The target was an Hfq-related domain-containing protein from Gloeobacterales, possibly a single domain of the full protein. Its site consisted mainly of strands and adjoining loops, offering charged side chains and exposed backbone.

Target sequence: MSPLDLSLPSTRYLQTLIRDQVPVQLTTLTGENLNGRLRWQDGECLCLACGDGEILLWRSAVATVRPRIA

The binder was an antibody Fv with these starting heavy and light chains: VH: QVQLQQPGAELVMPGASVKLSCKASGYTFTKYIMHWVKQRPGEGLEWIGEINTRDGNTNDNQKFKGKATLTVDKSSSTAYMQLSSLTSEDSAVYYCARERSPKEDSYAMDYWGQGTSVTVSS VL: DIQMTQSPSSLSASLGGKVTITCKASQDINKYLAWYQHKPGKGPRLLIHYASRLQPGIPSRFSGSGSGRDYSFSISNLEPVDIATYYCLQSNSNHTFGAGTKLELK

Folding the sequences together gives this model.
Amino acid sequence: MSPLDLSLPSTRYLQTLIRDQVPVQLTTLTGENLNGRLRWQDGECLCLACGDGEILLWRSAVATVRPRIA
Amino acid sequence: QVQLQQPGAELVMPGASVKLSCKASGYTFTKYIMHWVKQRPGEGLEWIGEINTRDGNTNDNQKFKGKATLTVDKSSSTAYMQLSSLTSEDSAVYYCARERSPKEDSYAMDYWGQGTSVTVSS
Amino acid sequence: DIQMTQSPSSLSASLGGKVTITCKASQDINKYLAWYQHKPGKGPRLLIHYASRLQPGIPSRFSGSGSGRDYSFSISNLEPVDIATYYCLQSNSNHTFGAGTKLELK
Repeated sequence: MSPLDLSLPSTRYLQTLIRDQVPVQLTTLTGENLNGRLRWQDGECLCLACGDGEILLWRSAVATVRPRIA
Repeated sequence: QVQLQQPGAELVMPGASVKLSCKASGYTFTKYIMHWVKQRPGEGLEWIGEINTRDGNTNDNQKFKGKATLTVDKSSSTAYMQLSSLTSEDSAVYYCARERSPKEDSYAMDYWGQGTSVTVSS
Repeated sequence: DIQMTQSPSSLSASLGGKVTITCKASQDINKYLAWYQHKPGKGPRLLIHYASRLQPGIPSRFSGSGSGRDYSFSISNLEPVDIATYYCLQSNSNHTFGAGTKLELK
């Protein structure tokens, strides 16, 4: 279990994307590209809102998170 | 009034390259993703790729890797697509299309150019 | 890559009638589905986005519905100006167009 570490620049950047509800493209290590908005994060996971649903992604399975222009 | 202006036609020789332009007006160019779409005669629409107009990052259809290269010139509000090593399979109409505002959560292409007809001489 | 299966490939219908076109995705696309009208010599025109939302300026006789993998598009009260080819587009993972449906009027 990894607690959310707010001292990390990566954690703070992701918090900004969540707070501002920035549309993002998320790429998984398997090469899948997903469009959505990050809803929340914790120490191990990101939650991506897609349409009416959500996808839980383990941080270790995520390659990139890019704003879709903000 | 949003407009995407493309040249009407290009005639090119096999093996050459061509750089197609798409000049945007009537909106803030760097706030919208730009797409490129191919249509061969008598065939359907095929997505080539997209470019983030603010930072130049692209996401391309794997089918077009090595064939199409997307760039932008922010100062002139113009998107470009270069097609390399042209063959008859590249003869098609090529459209640029703007993606809806990222704030609207649909990712659909809302404004399109009229297309550039590329003919690779036989 | 997500595959989009659009049906039918062509159809004929009478003025004032109604037609329905379908698209089926190879996986859930979370309503990230748009419908386009394309006429020769012009750029495609966005009709519907997010499965069912009508683009501003588009007549209400165009409609869309669906969720998951299965989506439908309908035109009611057909007019001569509706002669065109229609395409769906998924935008959940990259972008994939359906193969298109050519509409002719009798």

Numbering is sequential along each chain rather than by an antibody scheme. At the start, the heavy chain faced target P23, Q25, N35 to R37, R66, R68 and I69, while the light chain met target N33, N35 and C50 to D52. Structures and outcomes alike were computed, with no assay behind them. Each trial was made on, and compared with, the best design so far, called the baseline.

## Trial 1: Heavy 30 and 107

With T to V at position 30 and Y to F at position 107 of the heavy chain, predicted affinity roughly matched the baseline. Heavy 30 only grazed target I69 in either form. Phenylalanine lost the tyrosine's hydrogen bond to the target G36 backbone, but still lay against target N35 and R68 and also reached P23. The hydroxyl therefore seemed dispensable. Neither mutation was kept.

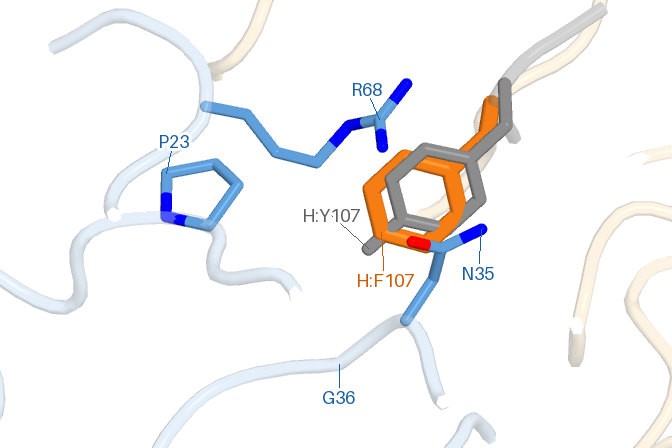
Heavy Y to F at position 107 with target P23, N35, G36 and R68, the old side chain in gray, the new in orange and target residues in blue. The close-ups each come from a single predicted structure, whose polar contacts are dashed; the discussion ignores those that don't recur across predictions.

## Trial 2: Heavy 33

The predicted consequence of heavy I to Y at position 33 was preserved binding. The ring stayed against target R68 but exchanged I69 for A70. Heavy N52 made the same exchange, and light Y50 lost its hydrogen bond to target D52. The contacts apparently shifted without net benefit, and the baseline stood.

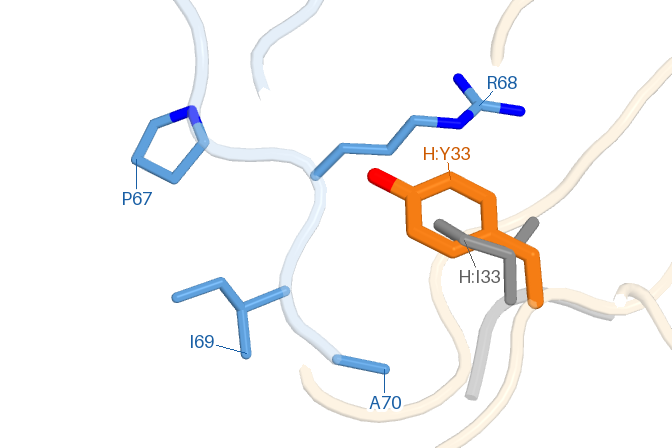
Heavy I to Y at position 33 with target P67, R68, I69 and A70.

## Trial 3: Heavy 32 and 57

The effect of heavy Y to H at position 32 and N to H at position 57 was an improvement in modelled binding. Heavy 32 remained at the fringe of target I69. Heavy H57 kept the packing against target R66 and added a hydrogen bond, which an uncharged imidazole can accept from arginine. Elsewhere, heavy N59 gained a hydrogen bond to target Q25, and light Y50 lost its bond to target D52. The contacts pointed toward heavy 57, although neither mutation was tested alone. Both entered the baseline.

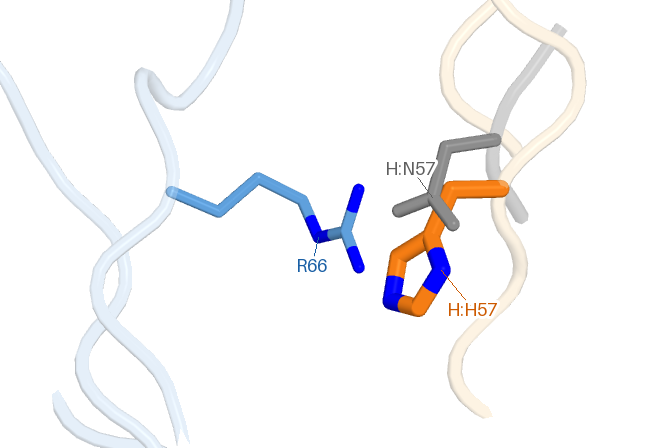
Heavy N to H at position 57 with target R66.

## Trial 4: Light 93

The variant with light S to N at position 93 kept its predicted affinity. Asparagine preserved the hydrogen bond to the target N33 backbone and added packing against target E32 and L34. The extra contact brought no evident advantage, and serine stayed.

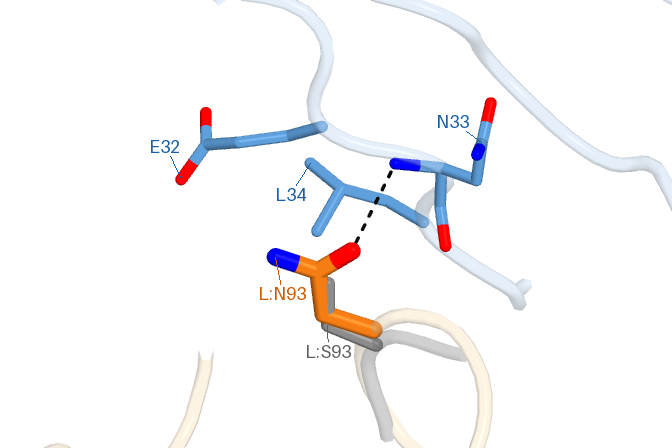
Light S to N at position 93 with target E32, N33 and L34.

## Trial 5: Heavy 52 and 99

Predicted affinity for heavy N to D at position 52 with E to Y at position 99 went down sharply. In the baseline, heavy N52 hydrogen-bonded to the target R68 backbone and rested on I69, while heavy E99 formed a salt bridge with target R68. The variant could not be placed reliably on the target, so its contacts were unknown. Removing the arginine's charge partner was a plausible cause, but the aspartate could also have contributed. The pair was discarded.

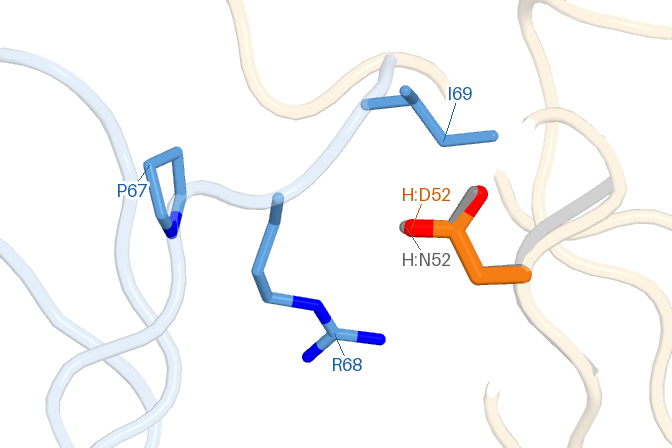
Heavy N to D at position 52 with target P67, R68 and I69.

## Trial 6: Light 92

With light N to L at position 92 present, the binder's hold was predicted to tighten. In the baseline, asparagine only brushed target N33 to N35 and C50. Leucine packed against target C50, and its backbone recovered a hydrogen bond to the target N35 backbone seen in the starting design. Light N30 traded packing on target C50 for G51 and gained hydrogen bonds to the backbone of target C50 and D52, while light S93 lost its bond to target N33. A nonpolar side chain against cysteine may have seated the loop better. Leucine was carried forward.

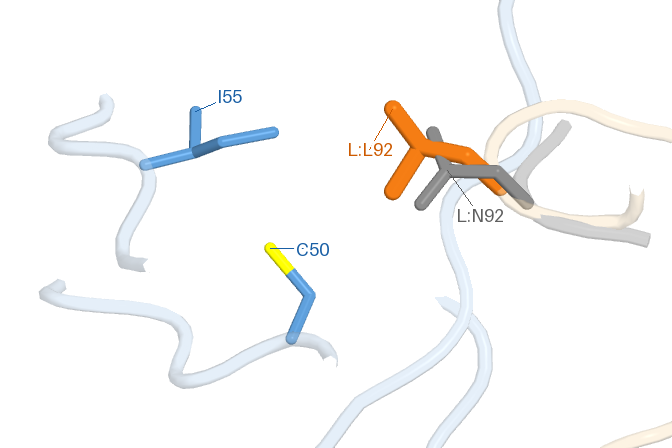
Light N to L at position 92 with target C50 and I55.

## Trial 7: Light 30

With light N to D at position 30, predicted affinity decreased greatly relative to the baseline. The backbone bond with target D52 survived, but the hydrogen bond to the target C50 backbone and the packing on G51 disappeared. Aspartate lacks the amide's hydrogen-bond donor, and here it brought a negative charge close to target D52. Both features probably contributed, and asparagine was retained.

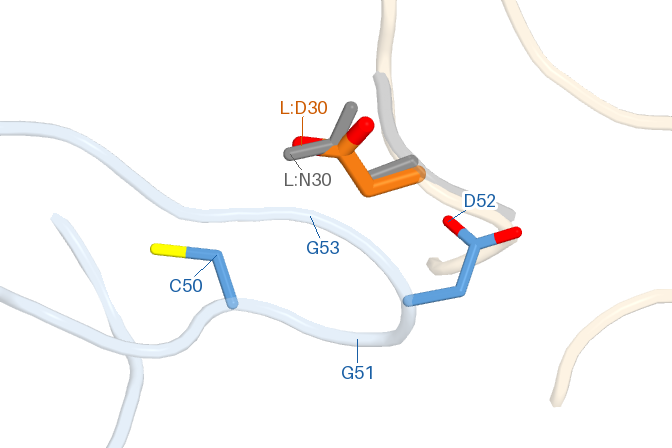
Light N to D at position 30 with target C50, G51, D52 and G53.

## Trial 8: Heavy 33 and 53

The computed consequence of heavy I to F at position 33 and T to P at position 53 was essentially unchanged binding. Phenylalanine kept contact with target R68 but not I69, and proline made no stable target contact. Heavy N52 and P102 also came away from target I69, suggesting that packing there counted for little. Neither mutation was adopted.

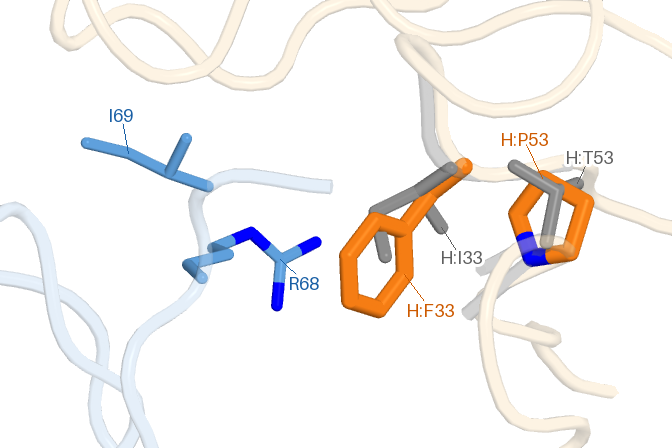
Heavy I to F at position 33 and T to P at position 53 with target R68 and I69.

## Trial 9: Heavy 32 and 57

The effect of heavy H to Y at both position 32 and position 57 was predicted to be neutral. Heavy 32 still only skimmed target I69. Heavy Y57 lay against target R66 without the hydrogen bond, and heavy N59 lost its bond to target Q25. A ring against the arginine may thus have mattered more in trial 3 than those bonds. Both histidines remained.

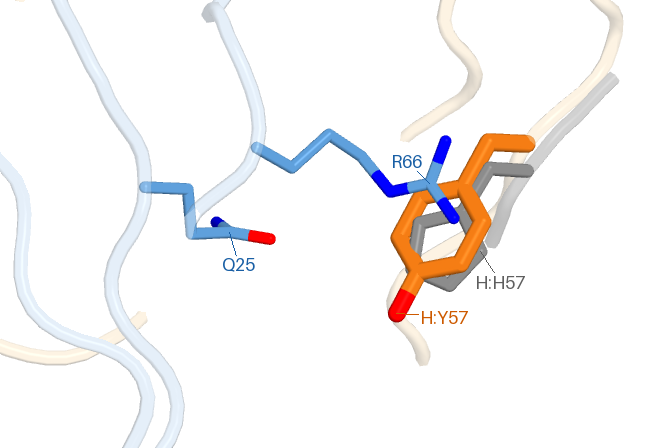
Heavy H to Y at position 57 with target Q25 and R66.

## Trial 10: Heavy 105 and 107

The variant with heavy D to R at position 105 and Y to H at position 107 lost predicted affinity. Heavy D105 had formed a salt bridge with target R37, whereas arginine, sharing that residue's charge, found no lasting contact. The smaller ring at heavy 107 touched target N35 but no longer R68. Either loss could have explained the decline, and the pair was dropped.

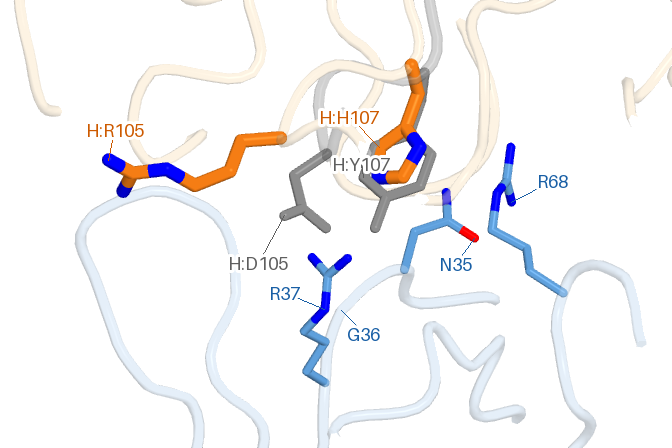
Heavy D to R at position 105 and Y to H at position 107 with target N35, G36, R37 and R68.

## Trial 11: Light 32

Predicted affinity for light Y to S at position 32 stayed about the same. Tyrosine had covered target C50 and G51 and hydrogen-bonded to the G51 backbone; serine scarcely reached G51. Light S93 regained its bond to target N33, and a backbone bond to target R37 passed from heavy K103 to heavy P102. These adjustments may have offset the loss. The baseline kept tyrosine.

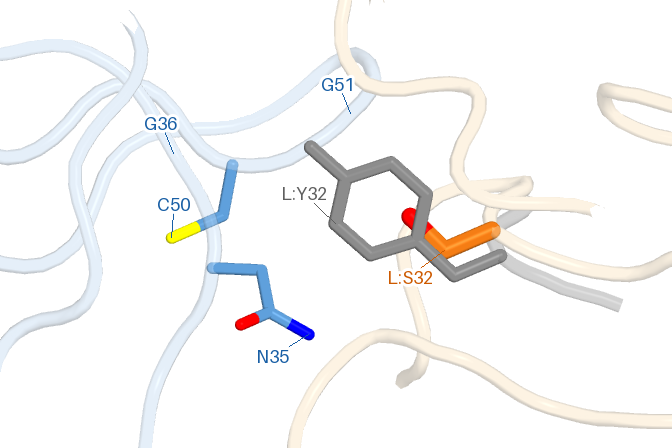
Light Y to S at position 32 with target N35, G36, C50 and G51.

## Trial 12: Light 32 and 92

With light Y to D at position 32 and L to S at position 92, the modelled hold loosened greatly. Both positions lost their packing on target C50, along with their respective hydrogen bonds to target G51 and N35. Light N30 also lost its bond to target C50, though it reached G53. Since serine alone had been tolerated at light 32, the likelier causes were the missing leucine, a new acid near target D52, or the removal of both large side chains together. Neither mutation was kept.

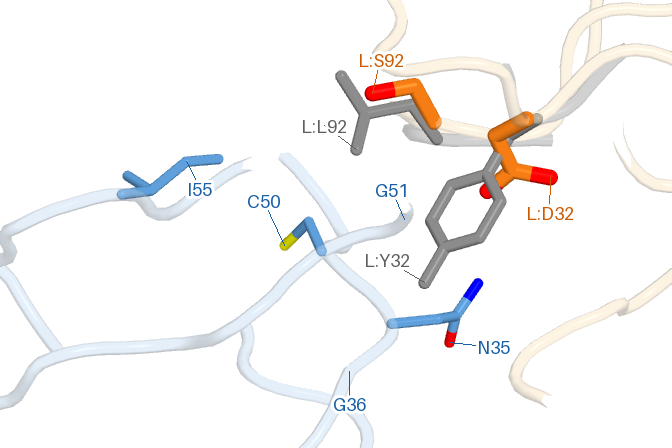
Light Y to D at position 32 and L to S at position 92 with target N35, G36, C50, G51 and I55.

## Trial 13: Light 31 and 32

With light K to G at position 31 and Y to F at position 32, computed affinity fell below the baseline. Glycine gave up the lysine's packing and salt bridge with target D52. Phenylalanine stayed against target C50 and G51, losing only the hydrogen bond. That bond had been expendable in trial 11, making the lysine's removal the likelier, though unisolated, cause. The baseline stood.

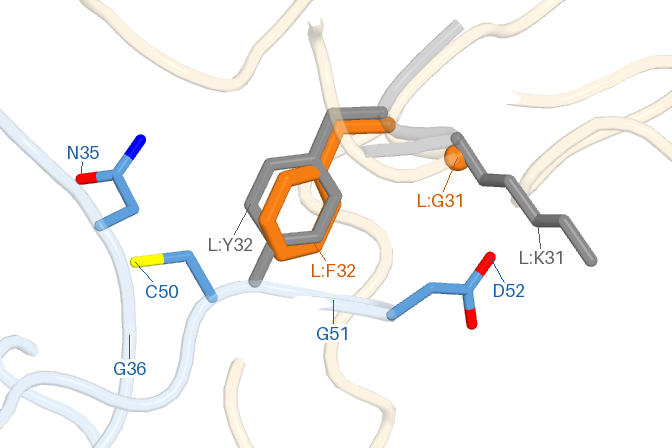
Light K to G at position 31 and Y to F at position 32 with target N35, G36, C50, G51 and D52.

## Trial 14: Heavy 107

Heavy Y to W at position 107 was expected to preserve binding. Tryptophan kept target N35 and R68 and added P23, while heavy P102 parted from target I69 and light N30 from target G51. Together with trial 1, this suggested that several large aromatic rings could serve. Tyrosine was retained.

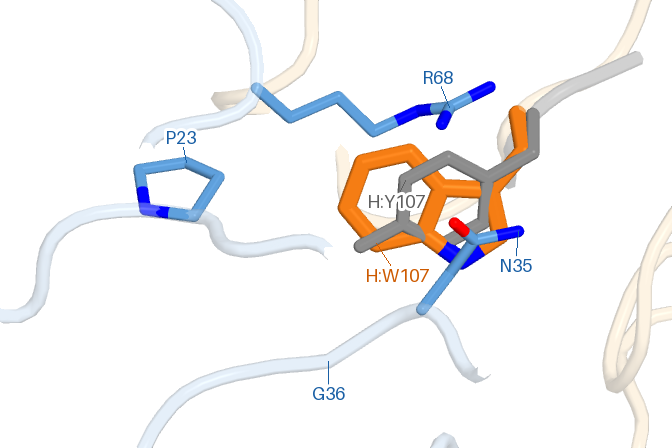
Heavy Y to W at position 107 with target P23, N35, G36 and R68.

## Trial 15: Light 91

The effect of light S to H at position 91, judged against the baseline, was a predicted improvement in binding. Both residues bonded to target N35 through their backbone, so direct contacts did not explain it. Elsewhere, heavy D105 gained a hydrogen bond to the target G51 backbone, and light N30 reached target G53. Heavy P102 left target I69 and took over the backbone bond to target R37 from heavy K103. Histidine may have acted by repositioning neighboring loops. It joined the baseline.

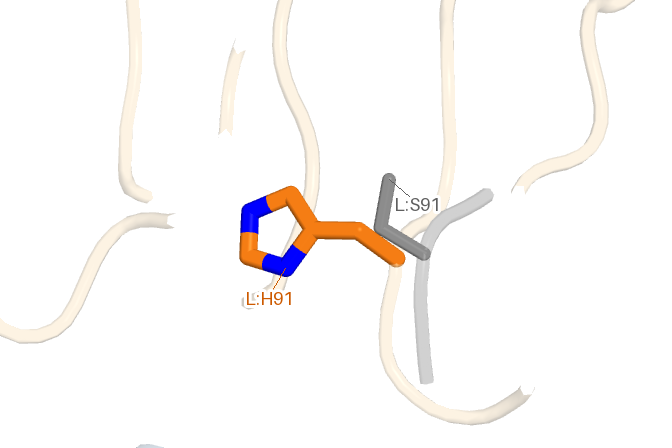
Light S to H at position 91, with no target residue close enough to draw.

## Trial 16: Light 30

The variant with light N to Y at position 30 retained its computed affinity. Tyrosine gave up the hydrogen bond to target C50 but spread across C50, G51, G53 and I55, keeping the backbone bond with target D52. Light S93 lost its contacts with target E32. Broader packing apparently compensated, without the charge that aspartate had introduced. The mutation was not adopted.

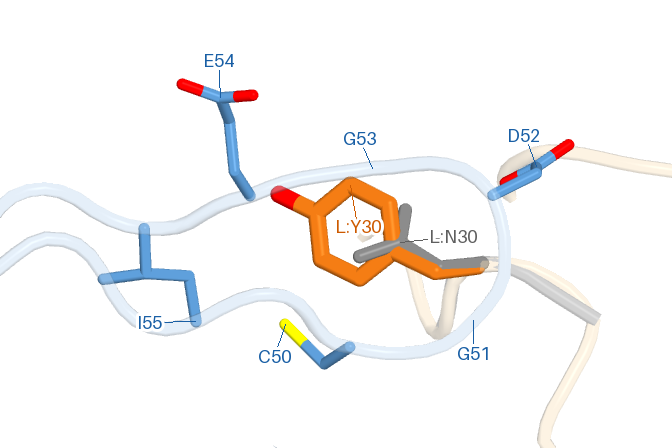
Light N to Y at position 30 with target C50 through I55.

## Trial 17: Heavy 103 and light 91

Predicted affinity for heavy K to D at position 103 with light H to S at position 91 went down. Heavy K103 had made no stable contact; heavy D103 took the backbone bond to target R37 from heavy P102. Light 91 still bonded to target N35, but hydrogen bonds from heavy D105 to target G51 and heavy H57 to target R66 vanished. This largely reversed trial 15, implicating the loss of histidine, although the aspartate's own effect was unresolved. Both mutations were discarded.

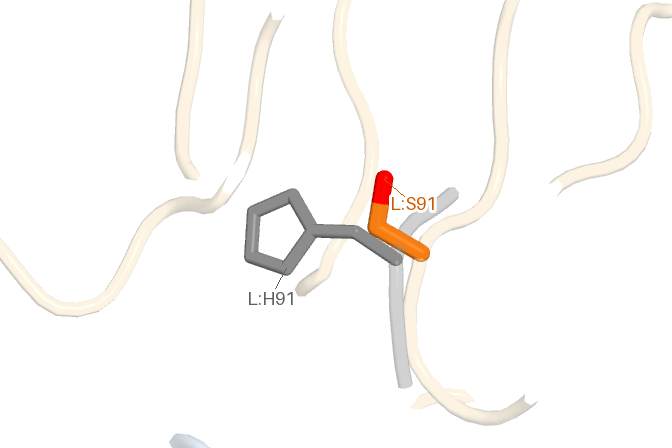
Light H to S at position 91, with no target residue near enough to show.

## Trial 18: Heavy 30

With heavy T to D at position 30, the binder's grip was predicted to hold. Threonine had only grazed target I69, and aspartate made no persistent contact, consistent with a peripheral position. The baseline was unchanged.

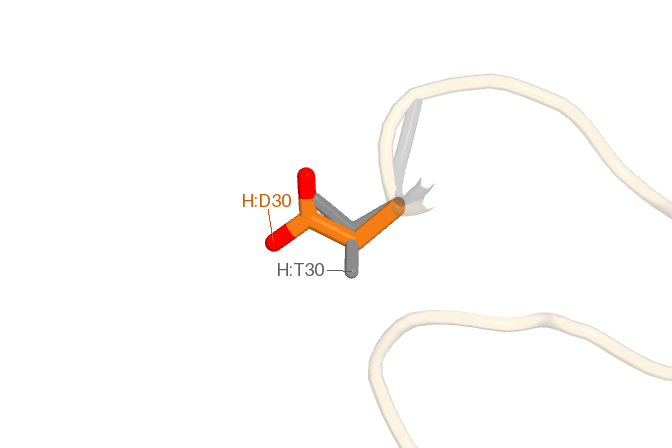
Heavy T to D at position 30, with no target residue within drawing range.

## The resulting design

The best design came from trial 15 and was predicted to bind far better than the start. It carried heavy Y to H at position 32 and N to H at position 57, with light N to L at position 92 and S to H at position 91.

Final sequences: VH: QVQLQQPGAELVMPGASVKLSCKASGYTFTKHIMHWVKQRPGEGLEWIGEINTRDGHTNDNQKFKGKATLTVDKSSSTAYMQLSSLTSEDSAVYYCARERSPKEDSYAMDYWGQGTSVTVSS VL: DIQMTQSPSSLSASLGGKVTITCKASQDINKYLAWYQHKPGKGPRLLIHYASRLQPGIPSRFSGSGSGRDYSFSISNLEPVDIATYYCLQHLSNHTFGAGTKLELK

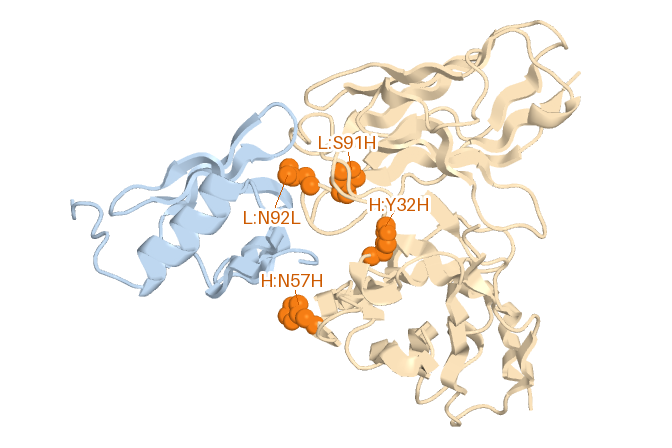
The final complex, with the target in pale blue, the binder in pale orange and side chains that differ from the start as orange spheres.

On the heavy chain, the predictions favored acids and rings facing the target's arginines. Heavy E50, never varied, and heavy E99 paired with target R68, and heavy D105 paired with target R37. Histidine or tyrosine suited heavy 57 against target R66, and a large aromatic suited heavy 107 against target N35 and R68. Heavy 30, 32, 33 and 53, around target I69, appeared permissive.

On the light chain, the predictions favored leucine at 92 against target C50, histidine at 91 and probably lysine at 31 opposite target D52, with backbone hydrogen bonds tying the chain to target N33 and N35. Light 30 accepted asparagine or tyrosine, and light 32 tyrosine or serine. The clearest feature to avoid was an acid at light 30, beside target D52. Paired mutations also argued against breaking the salt bridges or stripping the large side chains from light 32 and 92 together.